Q: The target is ribosomal silencing factor RsfS from bacteria: MDSQRIAGLSAGAGLEKKALDLEILDLSAITVFADYFVIMSGTSTRQVKAIAEEIEETLSRHKVEPDHIEGEAEGRWILMDYGNTLVHVFLEETRTYYNLERLWGDAPRLTPEDFRADASTEA

The starting minibinder is: SEERKKEIRKQFKKPLKKIDKWLKDIEKKRKKEGGNSPLYTEEHARIIDYLVKLFIKKTEEALQ

In silico complex, binder last:
Amino acid sequence: MDSQRIAGLSAGAGLEKKALDLEILDLSAITVFADYFVIMSGTSTRQVKAIAEEIEETLSRHKVEPDHIEGEAEGRWILMDYGNTLVHVFLEETRTYYNLERLWGDAPRLTPEDFRADASTEA
Amino acid sequence: SEERKKEIRKQFKKPLKKIDKWLKDIEKKRKKEGGNSPLYTEEHARIIDYLVKLFIKKTEEALQ
């Protein structure tokens, strides 16, 4: 599955669990480190863990497994490495502390709408 | 060729500077809090280490 589809599915799964401040960074023209960063927040460690679980379950239903997951024990910053899409689920205060999206402040931002199939191919 | 490799290395210089600055900003926050910030944990150190190693790996792959 391509990195763009993984980013869209991850974002949708996070929103199902009420993730906040969802940002999808398009890094494909900026660096080779990844194609997309998907960054979102939860208001509690329980919600952060629930968001990450929903993302993993959703992608597993599409036969996509992560290369690595780190941070699950505490649920303050969970990294989910899906190759060229990196998913970051933060507790709100932890996100502010690290300010990861400022690192790529010049990257284009995408919305979940940007990942939906376009019914009009010539519009 | 050496010219193509030189051009690729230039493309990575800006992102590497950004990562270095980001790491320095985190270190400044840790020092300001005496190195025992409740917001900076050993688990987060492992995430940062993983990301840095991943970025180095992807840079090396791009240079092959």
């Amino acid at each position: 599955m391509d990195s763009q589809r993984i980013a869209g599915l991850s974002a949708g799964a996070g929103l199902e669990k009420k993730a906040l401040d969802l940002e999808i960074l398009d890094l494909s023209a900026i660096t080779v480190f990844a194609d997309y960063f998907v960054i979102m927040s939860g208001t509690s460690t329980r919600q952060v863990k629930a968001i990450a679980e929903e993302i993993e379950e959703t992608l597993s239903r599409h036969k996509v497994e992560p290369d690595h997951i780190e941070g699950e024990a505490e649920g303050r910053w969970i990294l989910m490495d899906y190759g060229n899409t990196l998913v970051h689920v933060f507790l709100e205060e932890t996100r502010t502390y690290y300010n990861l999206e400022r690192l790529w402040g010049d990257a284009p931002r995408l919305t979940p709408e940007d990942f939906r199939a376009d019914a009009s191919t010539e519009a | 060729s050496e010219e193509r490799k030189k051009e690729i290395r230039k493309q990575f210089k800006k992102p590497l500077k950004k990562i270095d600055k980001w790491l320095k900003d985190i270190e400044k926050k840790r020092k300001k809090e005496g190195g025992n910030s409740p917001l900076y944990t050993e688990e987060h150190a492992r995430i940062i280490d993983y990301l840095v190693k991943l970025f180095i790996k992807k840079t090396e792959e791009a240079l092959q």

A: All structures and binding effects here are computed estimates, untested by experiment.

Q: What is the net effect on binding of changing the starting binder by E33->I + G35->P?

A: A predicted net gain, so this variant becomes the current lead. In the binder's first helix, E33 hydrogen-bonds to target Y97, whereas isoleucine lies against that residue. Backbone hydrogen bonds to Y97 also appear from binder I26 and R30. Loop position 35 makes no lasting contact either way, though proline may stiffen the loop. Neither change can be credited alone.

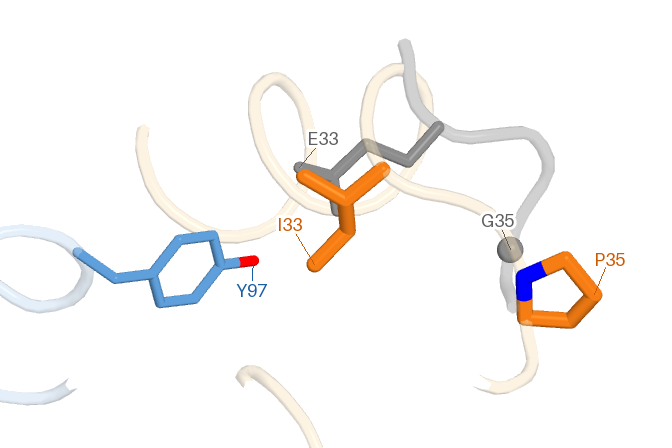
E33->I + G35->P near target Y97, with old side chains in gray, new ones in orange and target residues in blue. Throughout, dashed lines are the polar contacts of just the one model drawn; the text follows the consensus of the predictions, so the two can differ.

Q: Is binding lower or higher after I47->L + Y50->H?

A: Lower, by prediction. Both sit in the binder's second helix. Leucine keeps isoleucine's contacts with target E70, W77 and L79. Histidine still reaches target H68 and L79 and hydrogen-bonds to D81, but is otherwise less snug against D81. With the partners so similar, a subtler loss of fit at either position may be responsible.

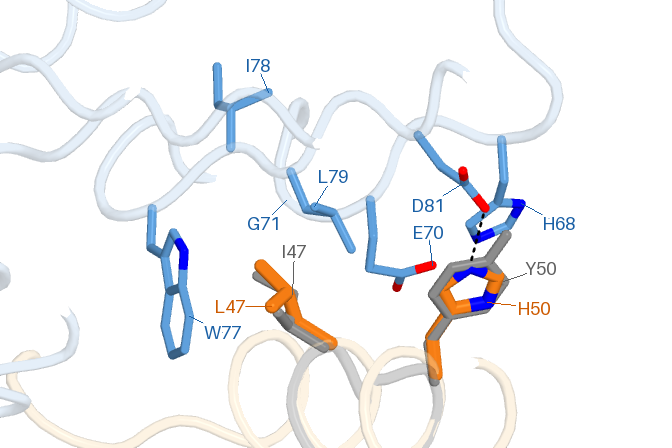
I47->L + Y50->H with target H68, E70, W77, L79 and D81.

Q: Does the R46->Y variant bind more tightly than the current lead?

A: No, predicted binding is weaker. R46, in the second helix, forms a salt bridge with target E70. Tyrosine still touches E70 but has no positive charge to offer, which probably explains the loss.

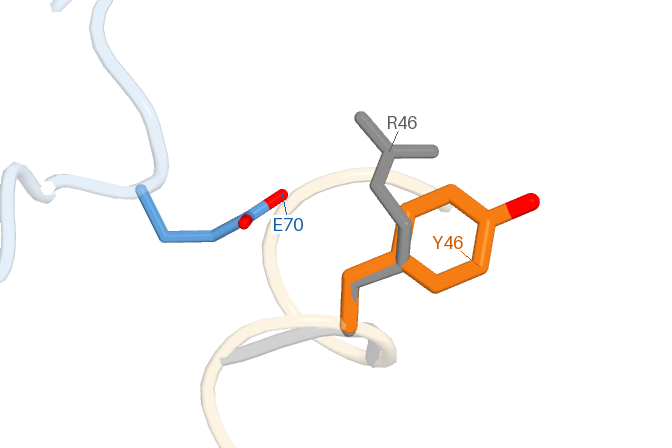
R46->Y beside target E70.

Q: Would D25->A + H44->N hurt how the binder sticks?

A: Yes, it's predicted to hurt. Position 25, in the first helix, has no steady hold on the target before or after. H44, early in the second helix, nestles against target R76, W77 and Y98 and hydrogen-bonds to Y98. The smaller asparagine loses that bond and the R76 contact, making it the likelier culprit, though the changes aren't separated.

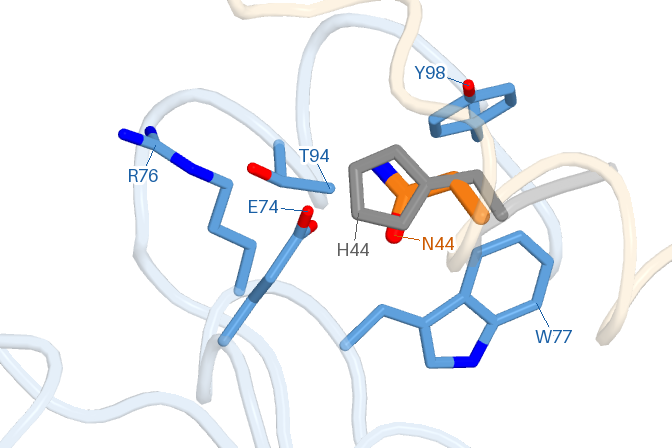
H44->N among target R76, W77 and Y98.

Q: What is the net effect of F55->L?

A: A net loss in modelled binding. From the second helix, F55 meets target F33 and F37, while leucine reaches only F33. Binder Q11 picks up contacts with target I30 and T31, but A62 leaves target V32. The larger aromatic side chain seems to suit this hydrophobic patch better.

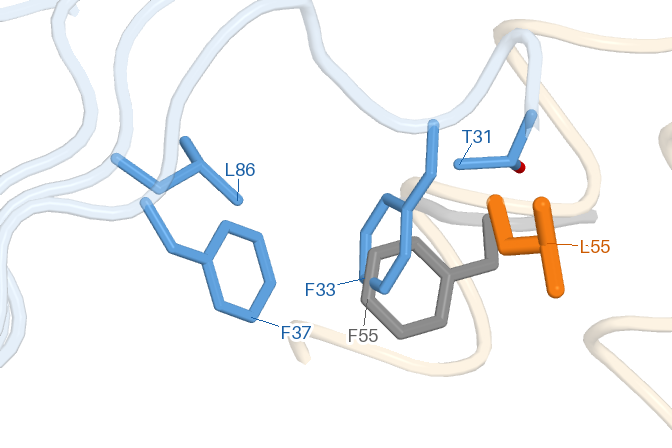
F55->L near target F33 and F37.

Q: Is binding lower or higher after H44->F?

A: It's expected to be lower. Phenylalanine keeps the contacts with target R76, W77 and Y98 and adds T94, but cannot hydrogen-bond to Y98. Binder Y40 also slips off Y98. A ring alone appears insufficient here, and histidine's polar nitrogens probably matter.

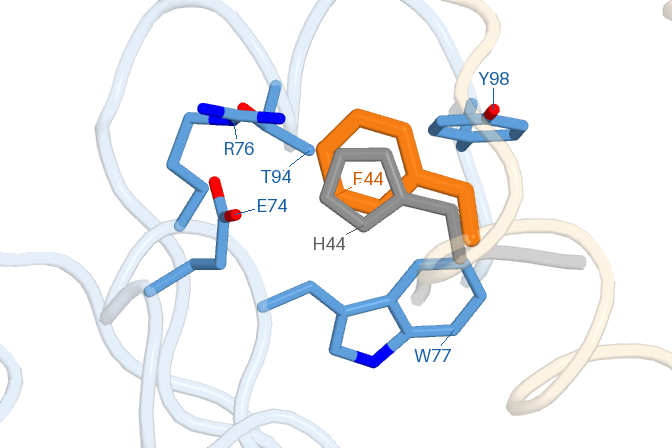
H44->F with target R76, W77, T94 and Y98.

Q: Does the E7->L + L16->K variant bind more tightly than the current lead?

A: Yes, it's predicted to bind more tightly, and it becomes the current lead, keeping the earlier E33->I + G35->P. Both new changes lie in the first helix. Position 7 has no persistent target contact in either form, and lysine at 16 gives up leucine's contact with target F33. Binder I26 also loses its backbone hydrogen bond to target Y97. The contacts don't explain this gain.

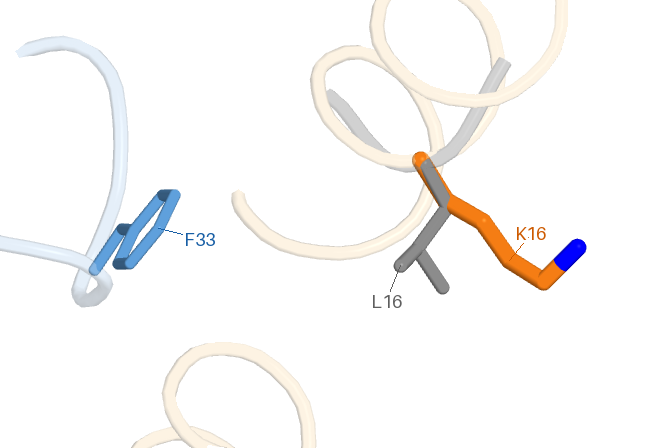
L16->K near target F33.

Q: Would I26->Y hurt binding?

A: Yes, it's predicted to hurt a great deal. Both side chains rest against target Y98 from the first helix. Elsewhere along that helix, binder K18 loses target W104, I19 loses F33, and R30 loses its backbone hydrogen bond to Y97. The bulkier tyrosine may push the helix out of position.

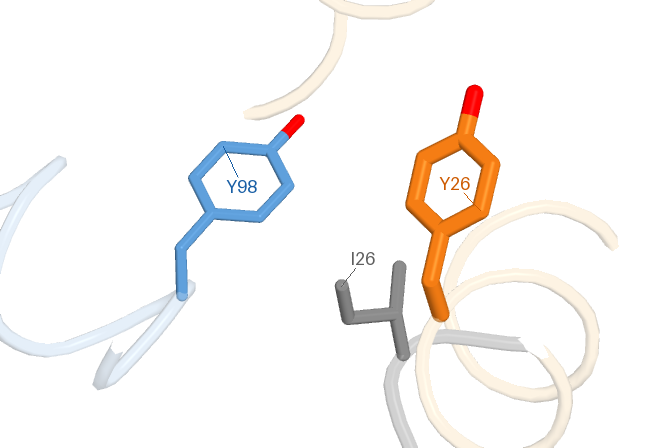
I26->Y against target Y98.

Q: What is the net effect of K18->R + F55->L?

A: A computed net loss. In the first helix, arginine keeps lysine's contact with target W104 and salt bridge to D106, and adds a hydrogen bond to the L103 backbone. Leucine at 55 still meets target F33, but binder I19 loses F33 and W104, and L51 loses W77. F55->L was unfavorable alone in the previous lead, so arginine need not be at fault.

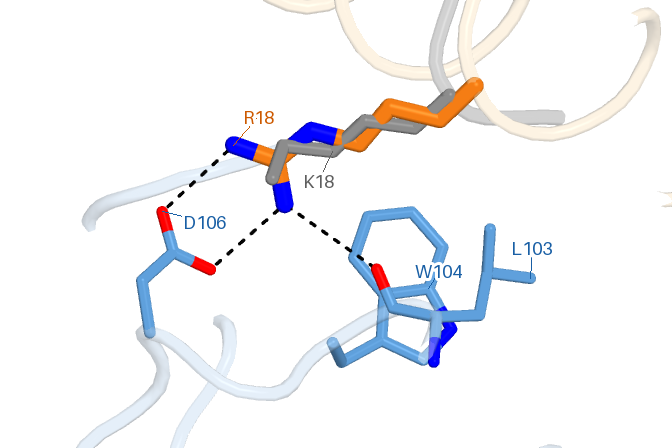
K18->R with target L103, W104 and D106.

Q: Is binding lower or higher after I48->A?

A: Much lower, by prediction. I48, in the second helix, presses against target W77, which alanine hardly reaches. Shortening it probably leaves a gap beside the tryptophan ring, and may also loosen the binder's own core.

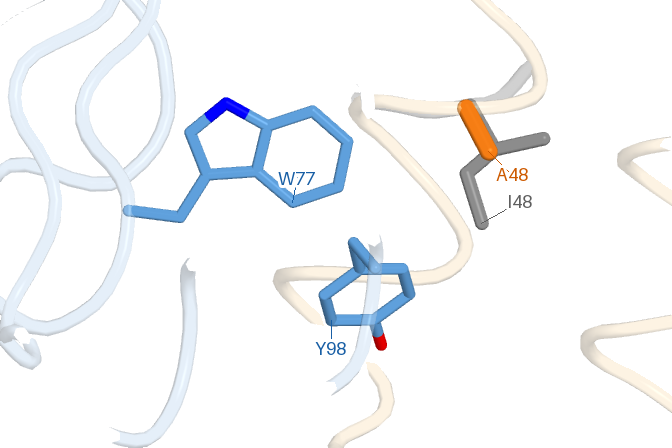
I48->A near target W77 and Y98.

Q: Does the H44->Q + I47->T variant bind more tightly than the current lead?

A: No, modelled binding is weaker. Glutamine preserves the hydrogen bond to target Y98 but lets go of R76 and W77. Threonine still touches target E70, W77 and L79, with less hydrophobic surface than isoleucine. Either change could contribute, although the variants at 44 together suggest that histidine's combination of ring and hydrogen bond is useful.

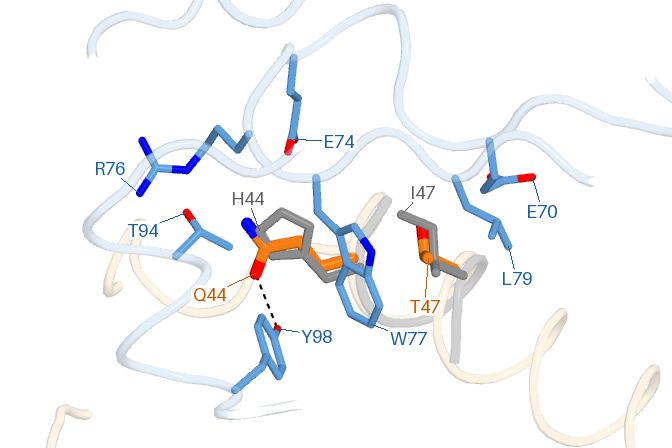
H44->Q + I47->T with target E70, R76, W77, L79 and Y98.

Q: Would K29->P hurt binding?

A: Yes, the predicted damage is large. K29 lies along target Y97 and hydrogen-bonds to its backbone. Proline stays in contact but loses the bond. Because it also lacks a backbone amide hydrogen, it may distort the first helix just where that helix meets Y97.

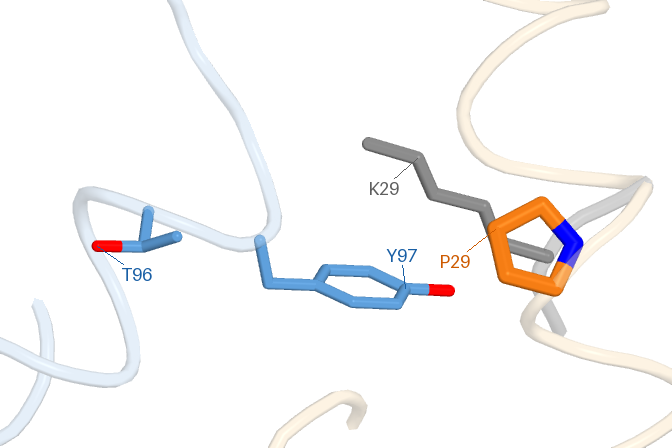
K29->P beside target T96 and Y97.

Q: What is the net effect of E43->R + I47->A?

A: A large predicted loss. E43, near the start of the second helix, sits against target G71, A73 and E74 and hydrogen-bonds to the backbone of A73 and E74. Arginine removes the like-charge pairing with E74, but loses those bonds and touches only E74. Alanine at 47 keeps only target W77, and binder R46 loses its salt bridge to E70. Both changes strip away contacts, so their shares are unclear.

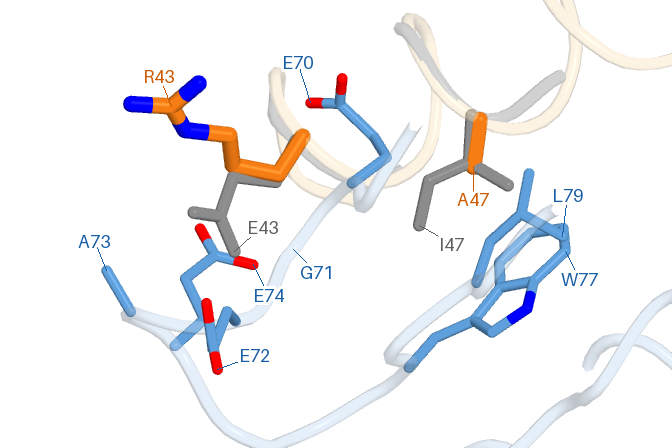
E43->R + I47->A with target E70 through E74, W77 and L79.

Q: Is binding lower or higher after L39->A + A62->E?

A: It's computed to be far lower. In the binder's loop, alanine at 39 retains the contact with target Y97 and the backbone hydrogen bond to Y98, but no longer reaches E93. Near the end of the second helix, glutamate at 62 still meets target V32, putting a charge against a nonpolar side chain. Lost loop packing, that mismatch, or both could be responsible.

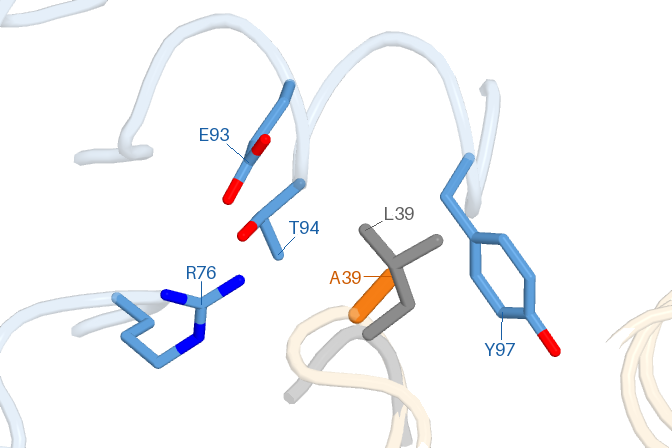
L39->A near target E93 and Y97.

Q: Does the I19->Y + F55->Y variant bind more tightly than the current lead?

A: No, predicted binding is much weaker. I19, in the first helix, touches target F33 and W104, while tyrosine keeps F33 and trades W104 for L103. Position 55 stays against F33. Extra bulk and hydroxyl groups may fit poorly in this hydrophobic region, but the contacts don't single out either change.

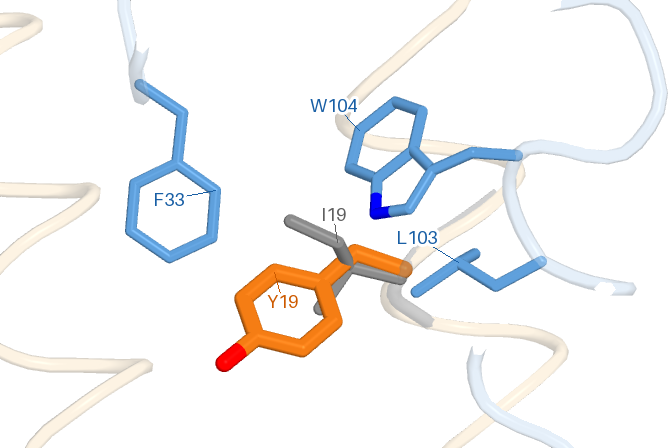
I19->Y among target F33, L103 and W104.

Q: Would W22->F hurt binding?

A: Yes, it's expected to hurt. From the first helix, W22 spans target W77, L100 and L103 and hydrogen-bonds to the Y98 backbone. Phenylalanine touches only Y98 and L100, and has no ring NH to donate that bond. Tryptophan's size and its hydrogen bond both seem useful here.

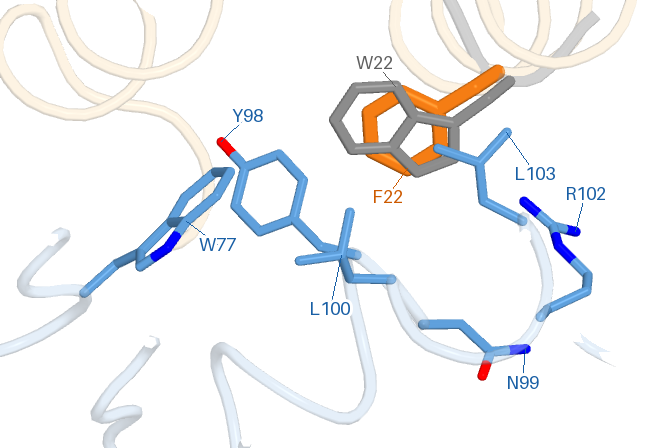
W22->F with target W77, Y98, L100 and L103.

Q: What is the net effect of P15->R?

A: A large predicted gain, making this variant the current lead. P15, within the first helix, touches target T31 and W104. Arginine gives up T31, keeps W104, and adds a hydrogen bond to the L103 backbone and a salt bridge to D106. Binder K18 and I19 lose W104, while I19 shifts from target F33 to L103. Arginine's long, charged side chain appears well matched to an aromatic ring with an acid nearby, and removing proline may also steady the helix.

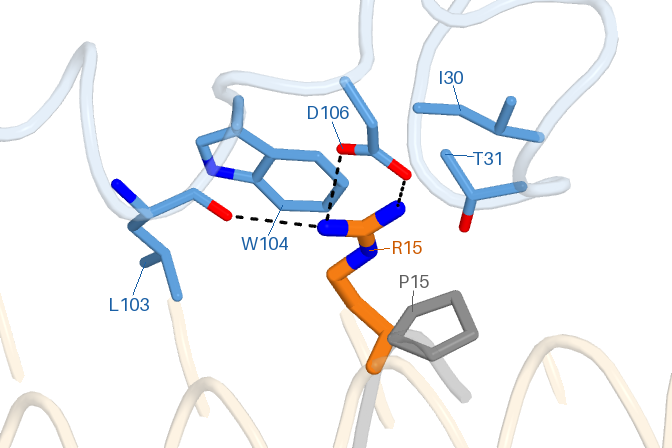
P15->R with target T31, L103, W104 and D106.

Q: Which design comes out best overall?

A: The one combining E7->L + P15->R + L16->K + E33->I + G35->P. Its modelled interface is confident, and it is predicted to bind far better than the start. Its sequence is: SEERKKLIRKQFKKRKKKIDKWLKDIEKKRKKIGPNSPLYTEEHARIIDYLVKLFIKKTEEALQ

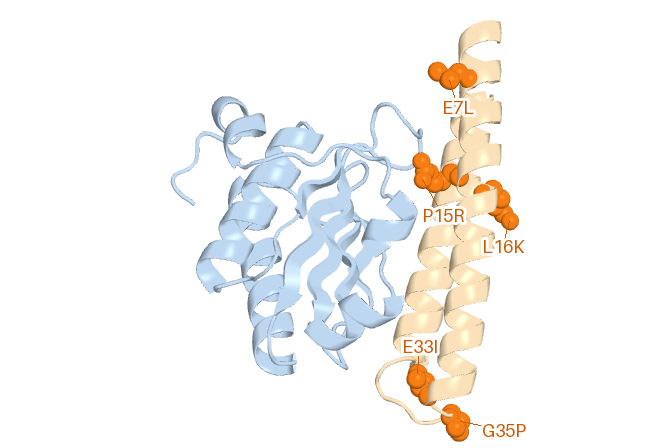
The whole final complex, with the target in pale blue, the binder in pale orange and side chains that differ from the start as orange spheres.

Q: What does this target want from a binder?

A: The predictions favor hydrophobic cover over the target's exposed aromatic residues, supported by well-placed polar bonds. On the binder's first helix, that means arginine at 15 for target L103, W104 and D106, tryptophan at 22 for L100, L103 and the Y98 backbone, compact isoleucine at 26 against Y98, and lysine at 29 for the Y97 backbone.

On the second helix, they favor histidine at 44 between target W77 and Y98, a positive charge at 46 for E70, isoleucine at 48 against W77, and phenylalanine at 55 against F33. Evidence from paired changes, which is less certain, supports keeping binder I19, I33, P35, L39, E43, I47, Y50 and A62. The gain with L7 and K16 remains unexplained.

The predictions argue against proline at 15 or 29, extra bulk at 26, smaller side chains against target W77, and giving up the hydrogen bonds to Y98 or the salt bridge to E70. Even swaps between similar residues can weaken modelled binding, so shape appears to matter alongside chemical class.